# Mutating a minibinder against an HK97 gp10 family phage protein

Our target is an HK97 gp10 family phage protein from Propionibacteriaceae, possibly a single domain of it: MTERPPSRAEAAAHRIALSDAASRHESTRAQQLVDEFVREARARGHEPQPLMAQLLSGRTVRTDKRGWYLRKNQSLAIGEDGGYYVLTVPGGMVERLRGVKLQPTPPPLQVGRGGRDGETGDLREFLAMTLERLAQR

We start from this minibinder of 69 residues: SDEENARLIDEIIELLKELREKPGYEDEARATFNYLRNKAIKFIKKGDPKGLRKFLKELKRQLRARLAQ

Let's get oriented at the site. The binder has three helices. Helix 1 lies against a target helix carrying R8 and R15. Helix 2 passes target I16 and reaches the strand and loops around target V86, P90 and T105. Helix 3 also meets target P90.

Every gain, loss or tie in binding here comes from computation rather than measurement, as does every structure. We compare each mutant with the parent sequence, meaning the best design so far. Residues belong to the binder unless I assign them to the target.

## F33L

We begin in helix 2 with F33L, and predicted affinity increases. The phenylalanine rests against target S19 and D20, whereas the leucine only grazes target I16. Helix 1 also loses some contacts, and its I9 shifts from target I16 to A9. Perhaps the smaller side chain lets the binder settle more comfortably. We keep F33L.

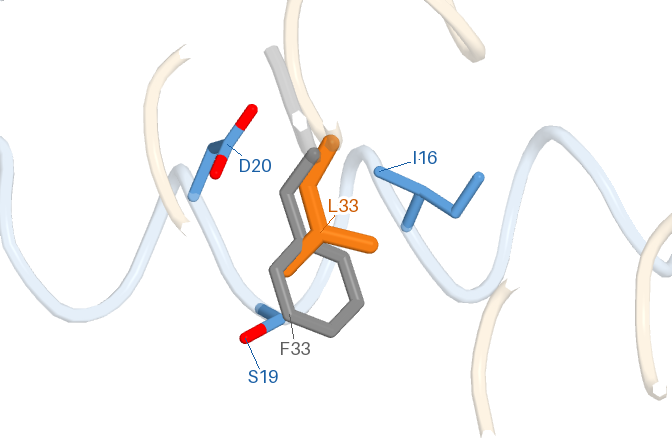
F33L beside target I16, S19 and D20, with the old side chain gray, the new one orange and target residues blue. Each close-up shows one of several predicted models, with close polar atoms joined by dashes; only those that persist from model to model count as bonds in the text.

## N34I

Next door, N34I is predicted to bind better. Both side chains lie against target T105, so the partner is unchanged. A plausible reading is that nonpolar isoleucine suits the threonine's methyl group better than an amide does. N34I joins the parent sequence.

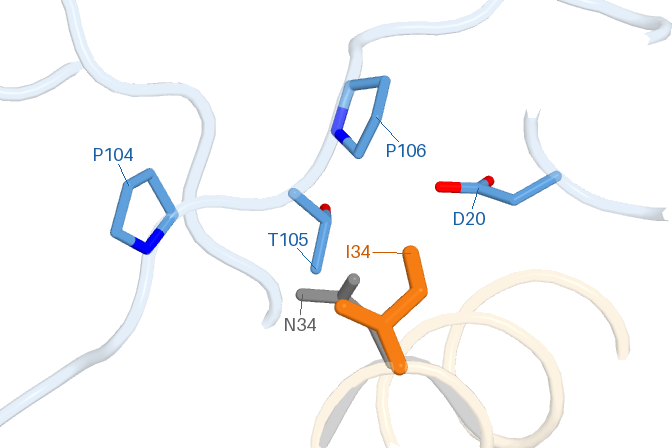
N34I with target D20, P104, T105 and P106.

## D2E/N5I/R7D/L67I

With D2E/N5I/R7D/L67I, predicted affinity decreases sharply. At the start of helix 1, D2 nestles against target S7 and R8 and hydrogen bonds to the backbone of target R8 and A9. The longer glutamate keeps only the bond to target R8. I5 and D7 merely brush the target, and I67, in helix 3, has no lasting contact. Position 2 is a suspect, but we cannot separate these mutations, and none is kept.

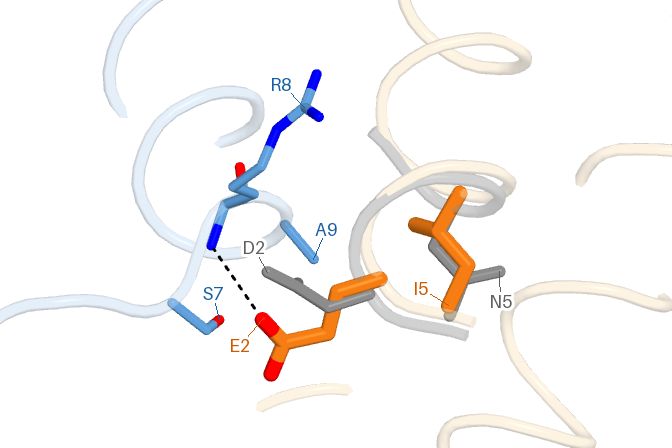
D2E/N5I with target S7, R8 and A9.

## I12A

Trimming a helix 1 side chain with I12A leaves predicted affinity about where it was. Neither residue consistently touches the target, which may be why it matters so little. The parent sequence keeps I12.

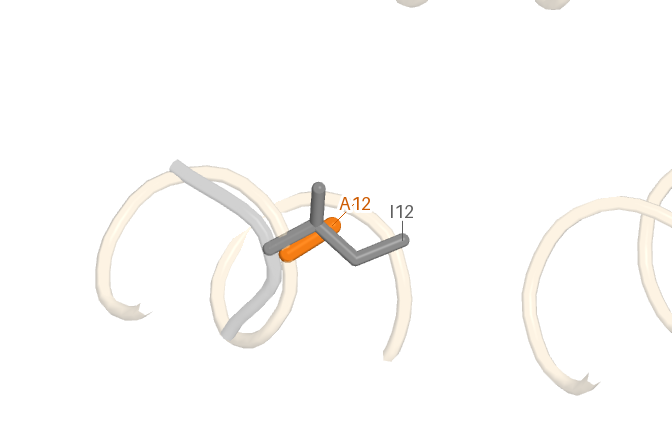
I12A, with no target residue close enough to draw.

## L33E

Back in helix 2, the L33E mutant is predicted to bind worse. In the current parent sequence, leucine leans on target I16, and glutamate does too. That puts a charge beside a hydrocarbon side chain, probably costing it some favorable contact with water. Leucine stays.

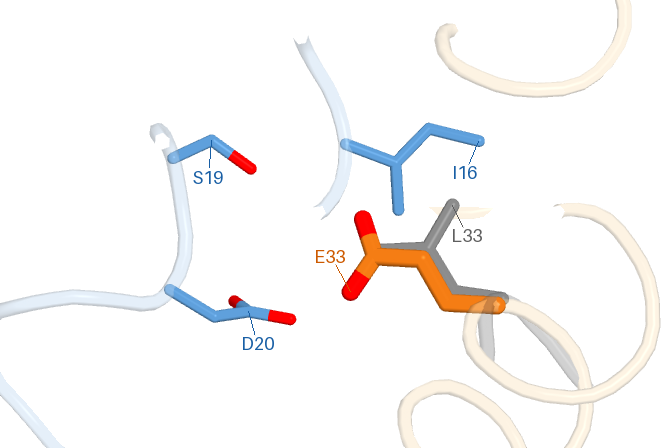
L33E with target I16, S19 and D20.

## D2Q/E3D/N5I/G24N

The combination D2Q/E3D/N5I/G24N brings a large decrease in predicted affinity. Q2 still touches target S7 but loses the backbone hydrogen bonds to target R8 and A9. Notice how much is gained: D3 forms a salt bridge with target R8, I5 meets target A9, and the loop residue N24 reaches target G115 and R116. These additions may fail to repay the loss at position 2, though no mutation is isolated here. We discard the set.

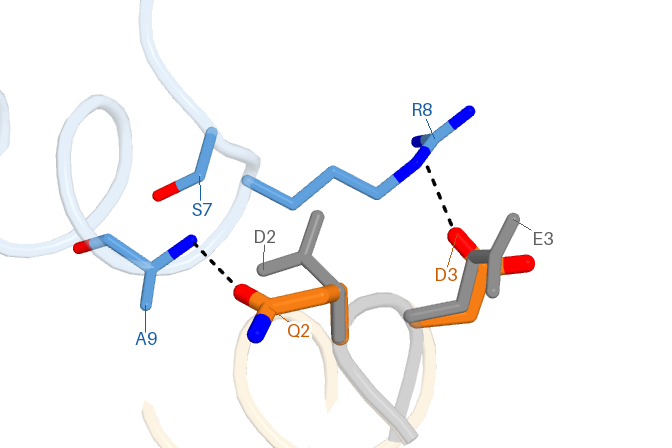
D2Q/E3D with target S7, R8 and A9.

## R30M

Predicted affinity decreases with R30M, in helix 2. Arginine donates a hydrogen bond to the backbone of target P106. Methionine's side chain cannot, and only skims target T105. Nearby, D27 trades its bond to the target G112 backbone for one to target Y84. It is tempting to blame the lost bonds, but this comparison doesn't establish a cause. We retain R30.

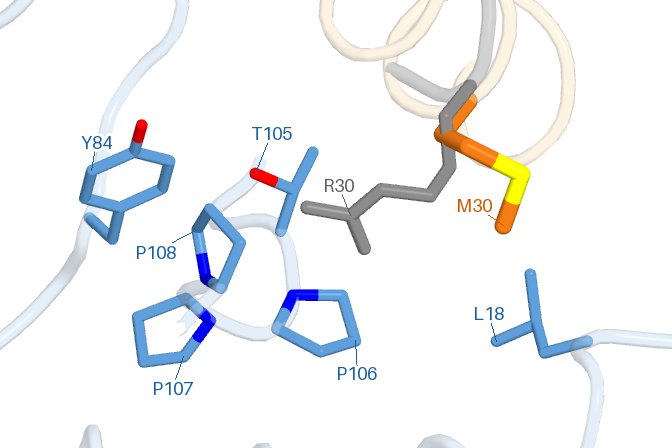
R30M with target L18, Y84 and T105 through P108.

## A6I

In helix 1, A6I is predicted to weaken binding. Alanine fits against target R8, and isoleucine adds contact with target A9. One turn away, however, D2 loses its hold on target S7 and R8, including a backbone hydrogen bond. The extra bulk may displace this end of the helix, and alanine remains.

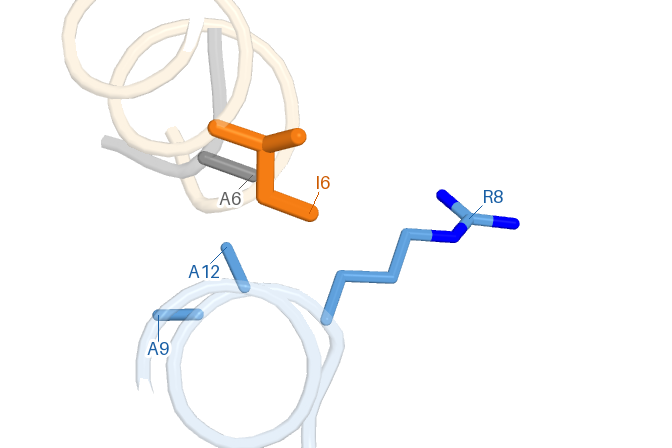
A6I with target R8, A9 and A12.

## R30V

We return to position 30 with R30V, and predicted affinity is essentially unchanged. Valine sits against target T105. Like the methionine mutant, this one loses the bonds to target P106 and G112, so those losses alone cannot explain the earlier result. Perhaps valine's closer fit to the threonine compensates. The parent sequence stays as it is.

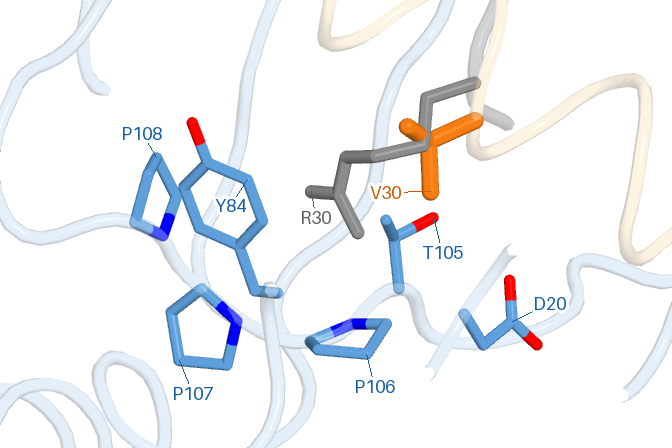
R30V with target D20, Y84 and T105 through P108.

## I44D

Farther along helix 2, I44D is predicted to bind far worse. Isoleucine covers target A9 and E10. Aspartate gains a hydrogen bond to target S7, but puts its negative charge close to that of target E10. D2 also loses its bonds to the target backbone. Repulsion and lost nonpolar contact are likely contributors, and we keep I44.

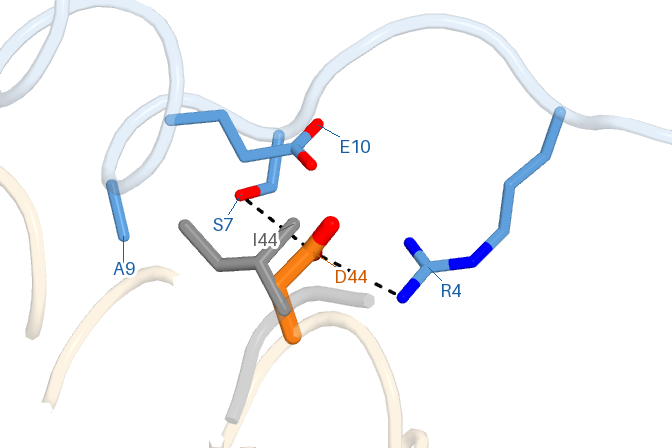
I44D with target R4, S7, A9 and E10.

## L59F

Now to helix 3, where L59F lowers predicted affinity steeply. Both residues contact target P90, and the contacts don't explain the drop. The rigid aromatic ring might fit poorly in a space that suits leucine, but that is a guess. L59 stays.

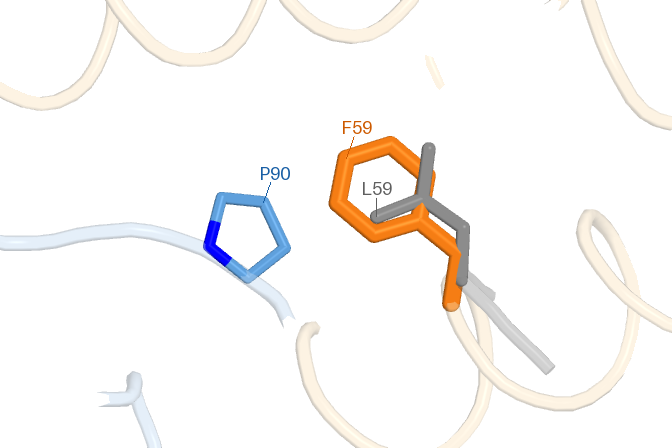
L59F with target P90.

## D2E/R7D/T32F/I41K

For D2E/R7D/T32F/I41K, predicted binding holds about level. In helix 1, E2 loses the hydrogen bonds to the target backbone, while D7 gains a salt bridge with target R8. In helix 2, F32 spreads across target L56, T88, V89 and P90, while K41 gives up isoleucine's contact with target H14. Gains and losses may cancel. So D2E/R7D, present in an earlier steep decline, can be tolerated in different company. Nothing is carried forward.

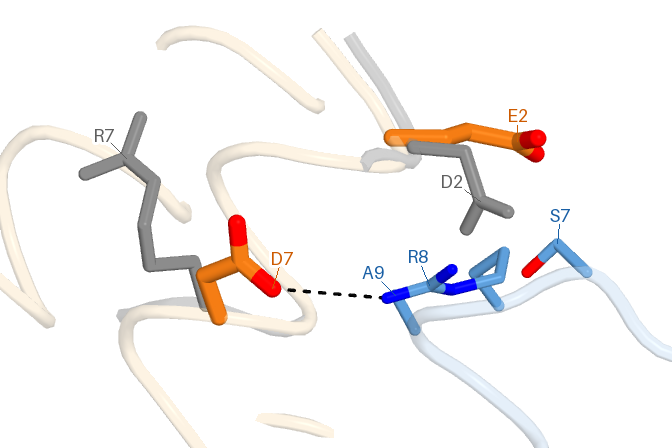
D2E/R7D with target S7, R8 and A9.

## D27E

Lengthening an acid early in helix 2 with D27E increases predicted affinity. Aspartate hydrogen bonds to the backbone of target G112. Glutamate keeps that bond and adds one to target Y84. The extra methylene seems to let it reach both partners at once. D27E enters the parent sequence.

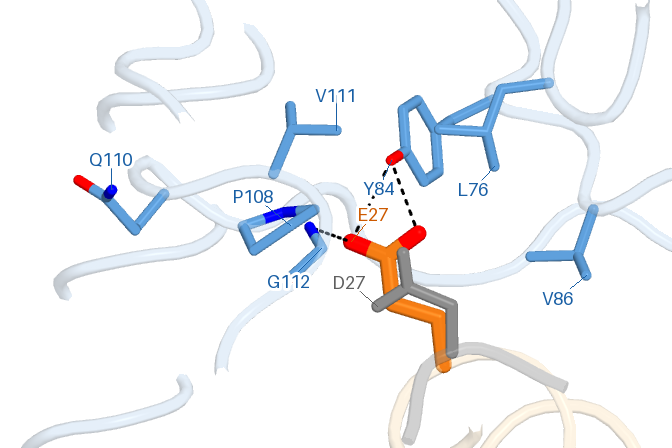
D27E among target residues including L76, Y84, V86 and G112.

## A6V/E26P/L33F/R37E

The A6V/E26P/L33F/R37E mutant is predicted to bind much worse. E37 gains a salt bridge with target R24, but P26 loses one with target R113, and proline can also disturb a helix. F33 returns to target S19 and D20, undoing an earlier gain. And with a larger residue at position 6, D2 again lets go of target S7 and R8. Any of these could contribute, and we keep none.

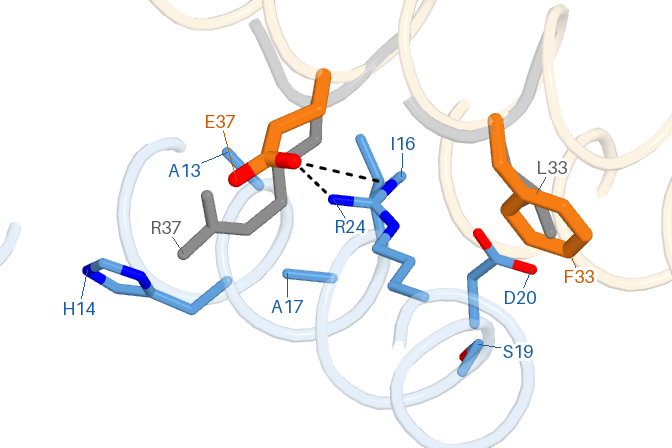
L33F/R37E among target residues including I16, A17, S19, D20 and R24.

## I13T/T32H/I41L/A65E

With I13T/T32H/I41L/A65E, spread over all three helices, predicted affinity increases. H32 settles against target P90, which threonine only grazed, and L41 extends the contact with target H14 to target A13. T13 mostly withdraws from target I16, and position 65 has no stable contact before or after. Meanwhile E27 loses its bond to target G112, and R66 leaves target L56. Better packing at positions 32 and 41 is plausible, but neither can claim the credit. All four mutations go forward.

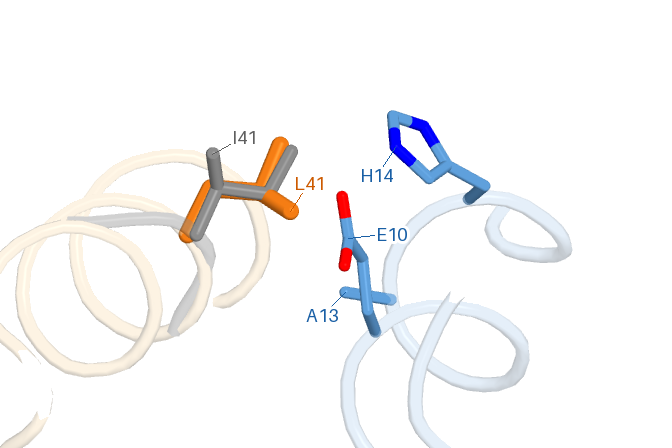
I41L with target E10, A13 and H14.

## E28H

Predicted affinity falls a long way with E28H, in helix 2. Both side chains touch target T88, so we look farther along the helix. There, I34 loses target T105, R37 loses target L18, and N38 loses its hydrogen bond to target Q103. Helix 3 gains contacts, suggesting that the binder tilts at the expense of helix 2. We retain E28.

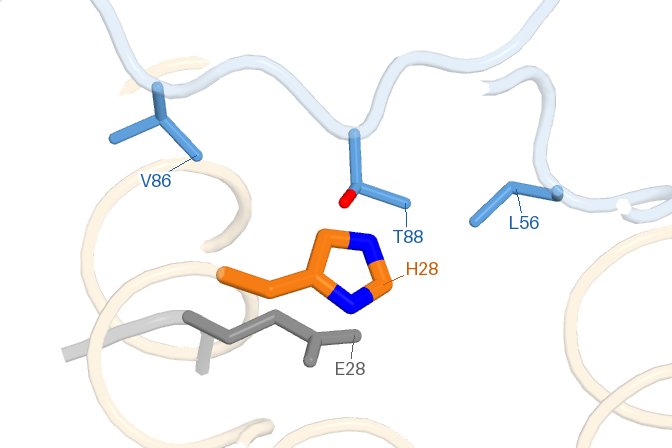
E28H with target L56, V86 and T88.

## H32R

One turn on, H32R is predicted to bind worse. Arginine maintains the contact with target P90 and adds a hydrogen bond to the backbone of target T88, while E27 regains target G112. But once again I34 parts from target T105, and N38 from target Q103. Those losses may outweigh the new bonds. Histidine stays.

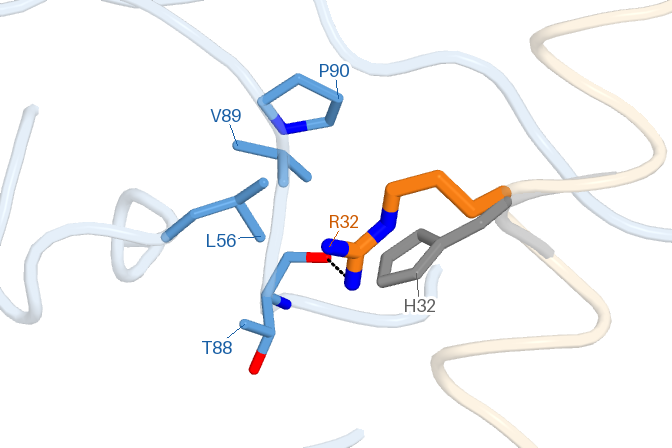
H32R with target L56, T88, V89 and P90.

## E27D

Shortening position 27 again with E27D makes no appreciable difference to predicted affinity. Glutamate's hydrogen bond to target Y84 gives way to glancing contacts, and E26 gains contact with target R113. Remember that E27 in this parent sequence no longer bonds to target G112, which may be why its earlier advantage fades. We leave E27 in place.

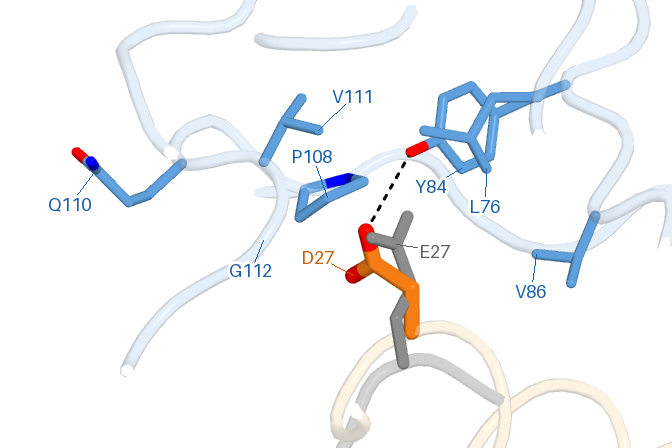
E27D among target residues including L76, Y84, V86 and G112.

## I13T/D27E/T32H/F33L/N34I/I41L/A65E

The best design overall carries these mutations and is predicted to bind far better than the start, with a confidently modelled interface: SDEENARLIDEITELLKELREKPGYEEEARAHLIYLRNKALKFIKKGDPKGLRKFLKELKRQLRERLAQ

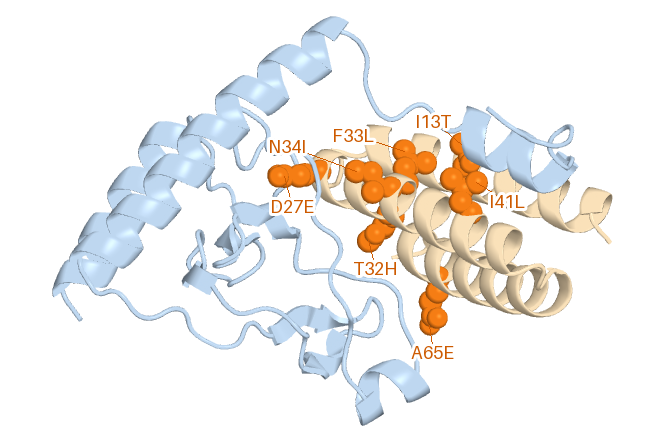
The whole final complex, with the target pale blue, the binder pale orange and side chains that differ from the start as orange spheres.

So what does this target want? Around target S7 through E10, the predictions favor an aspartate at binder position 2 to hydrogen bond with the backbone, a small alanine at 6, and nonpolar isoleucine at 44. I9 and the salt bridge from D10 to target R15 support this region, though neither is varied here.

Along helix 2, they favor aliphatic side chains: L33 against target I16 and I34 against target T105. Glutamate is strongly preferred to histidine at 28, and either acid serves at 27 in the final background. H32 and L41 are favored as part of a group. Around target P90, H32 is joined by Y35 and by L59 from helix 3.

The predictions argue against negative charge at 33 or 44, extra bulk at 6, methionine at 30, arginine at 32 and phenylalanine at 59. Above all, they favor side chains that fit while leaving their neighbors in place, so be wary of a new contact that pulls D2, I34 or N38 away from the target.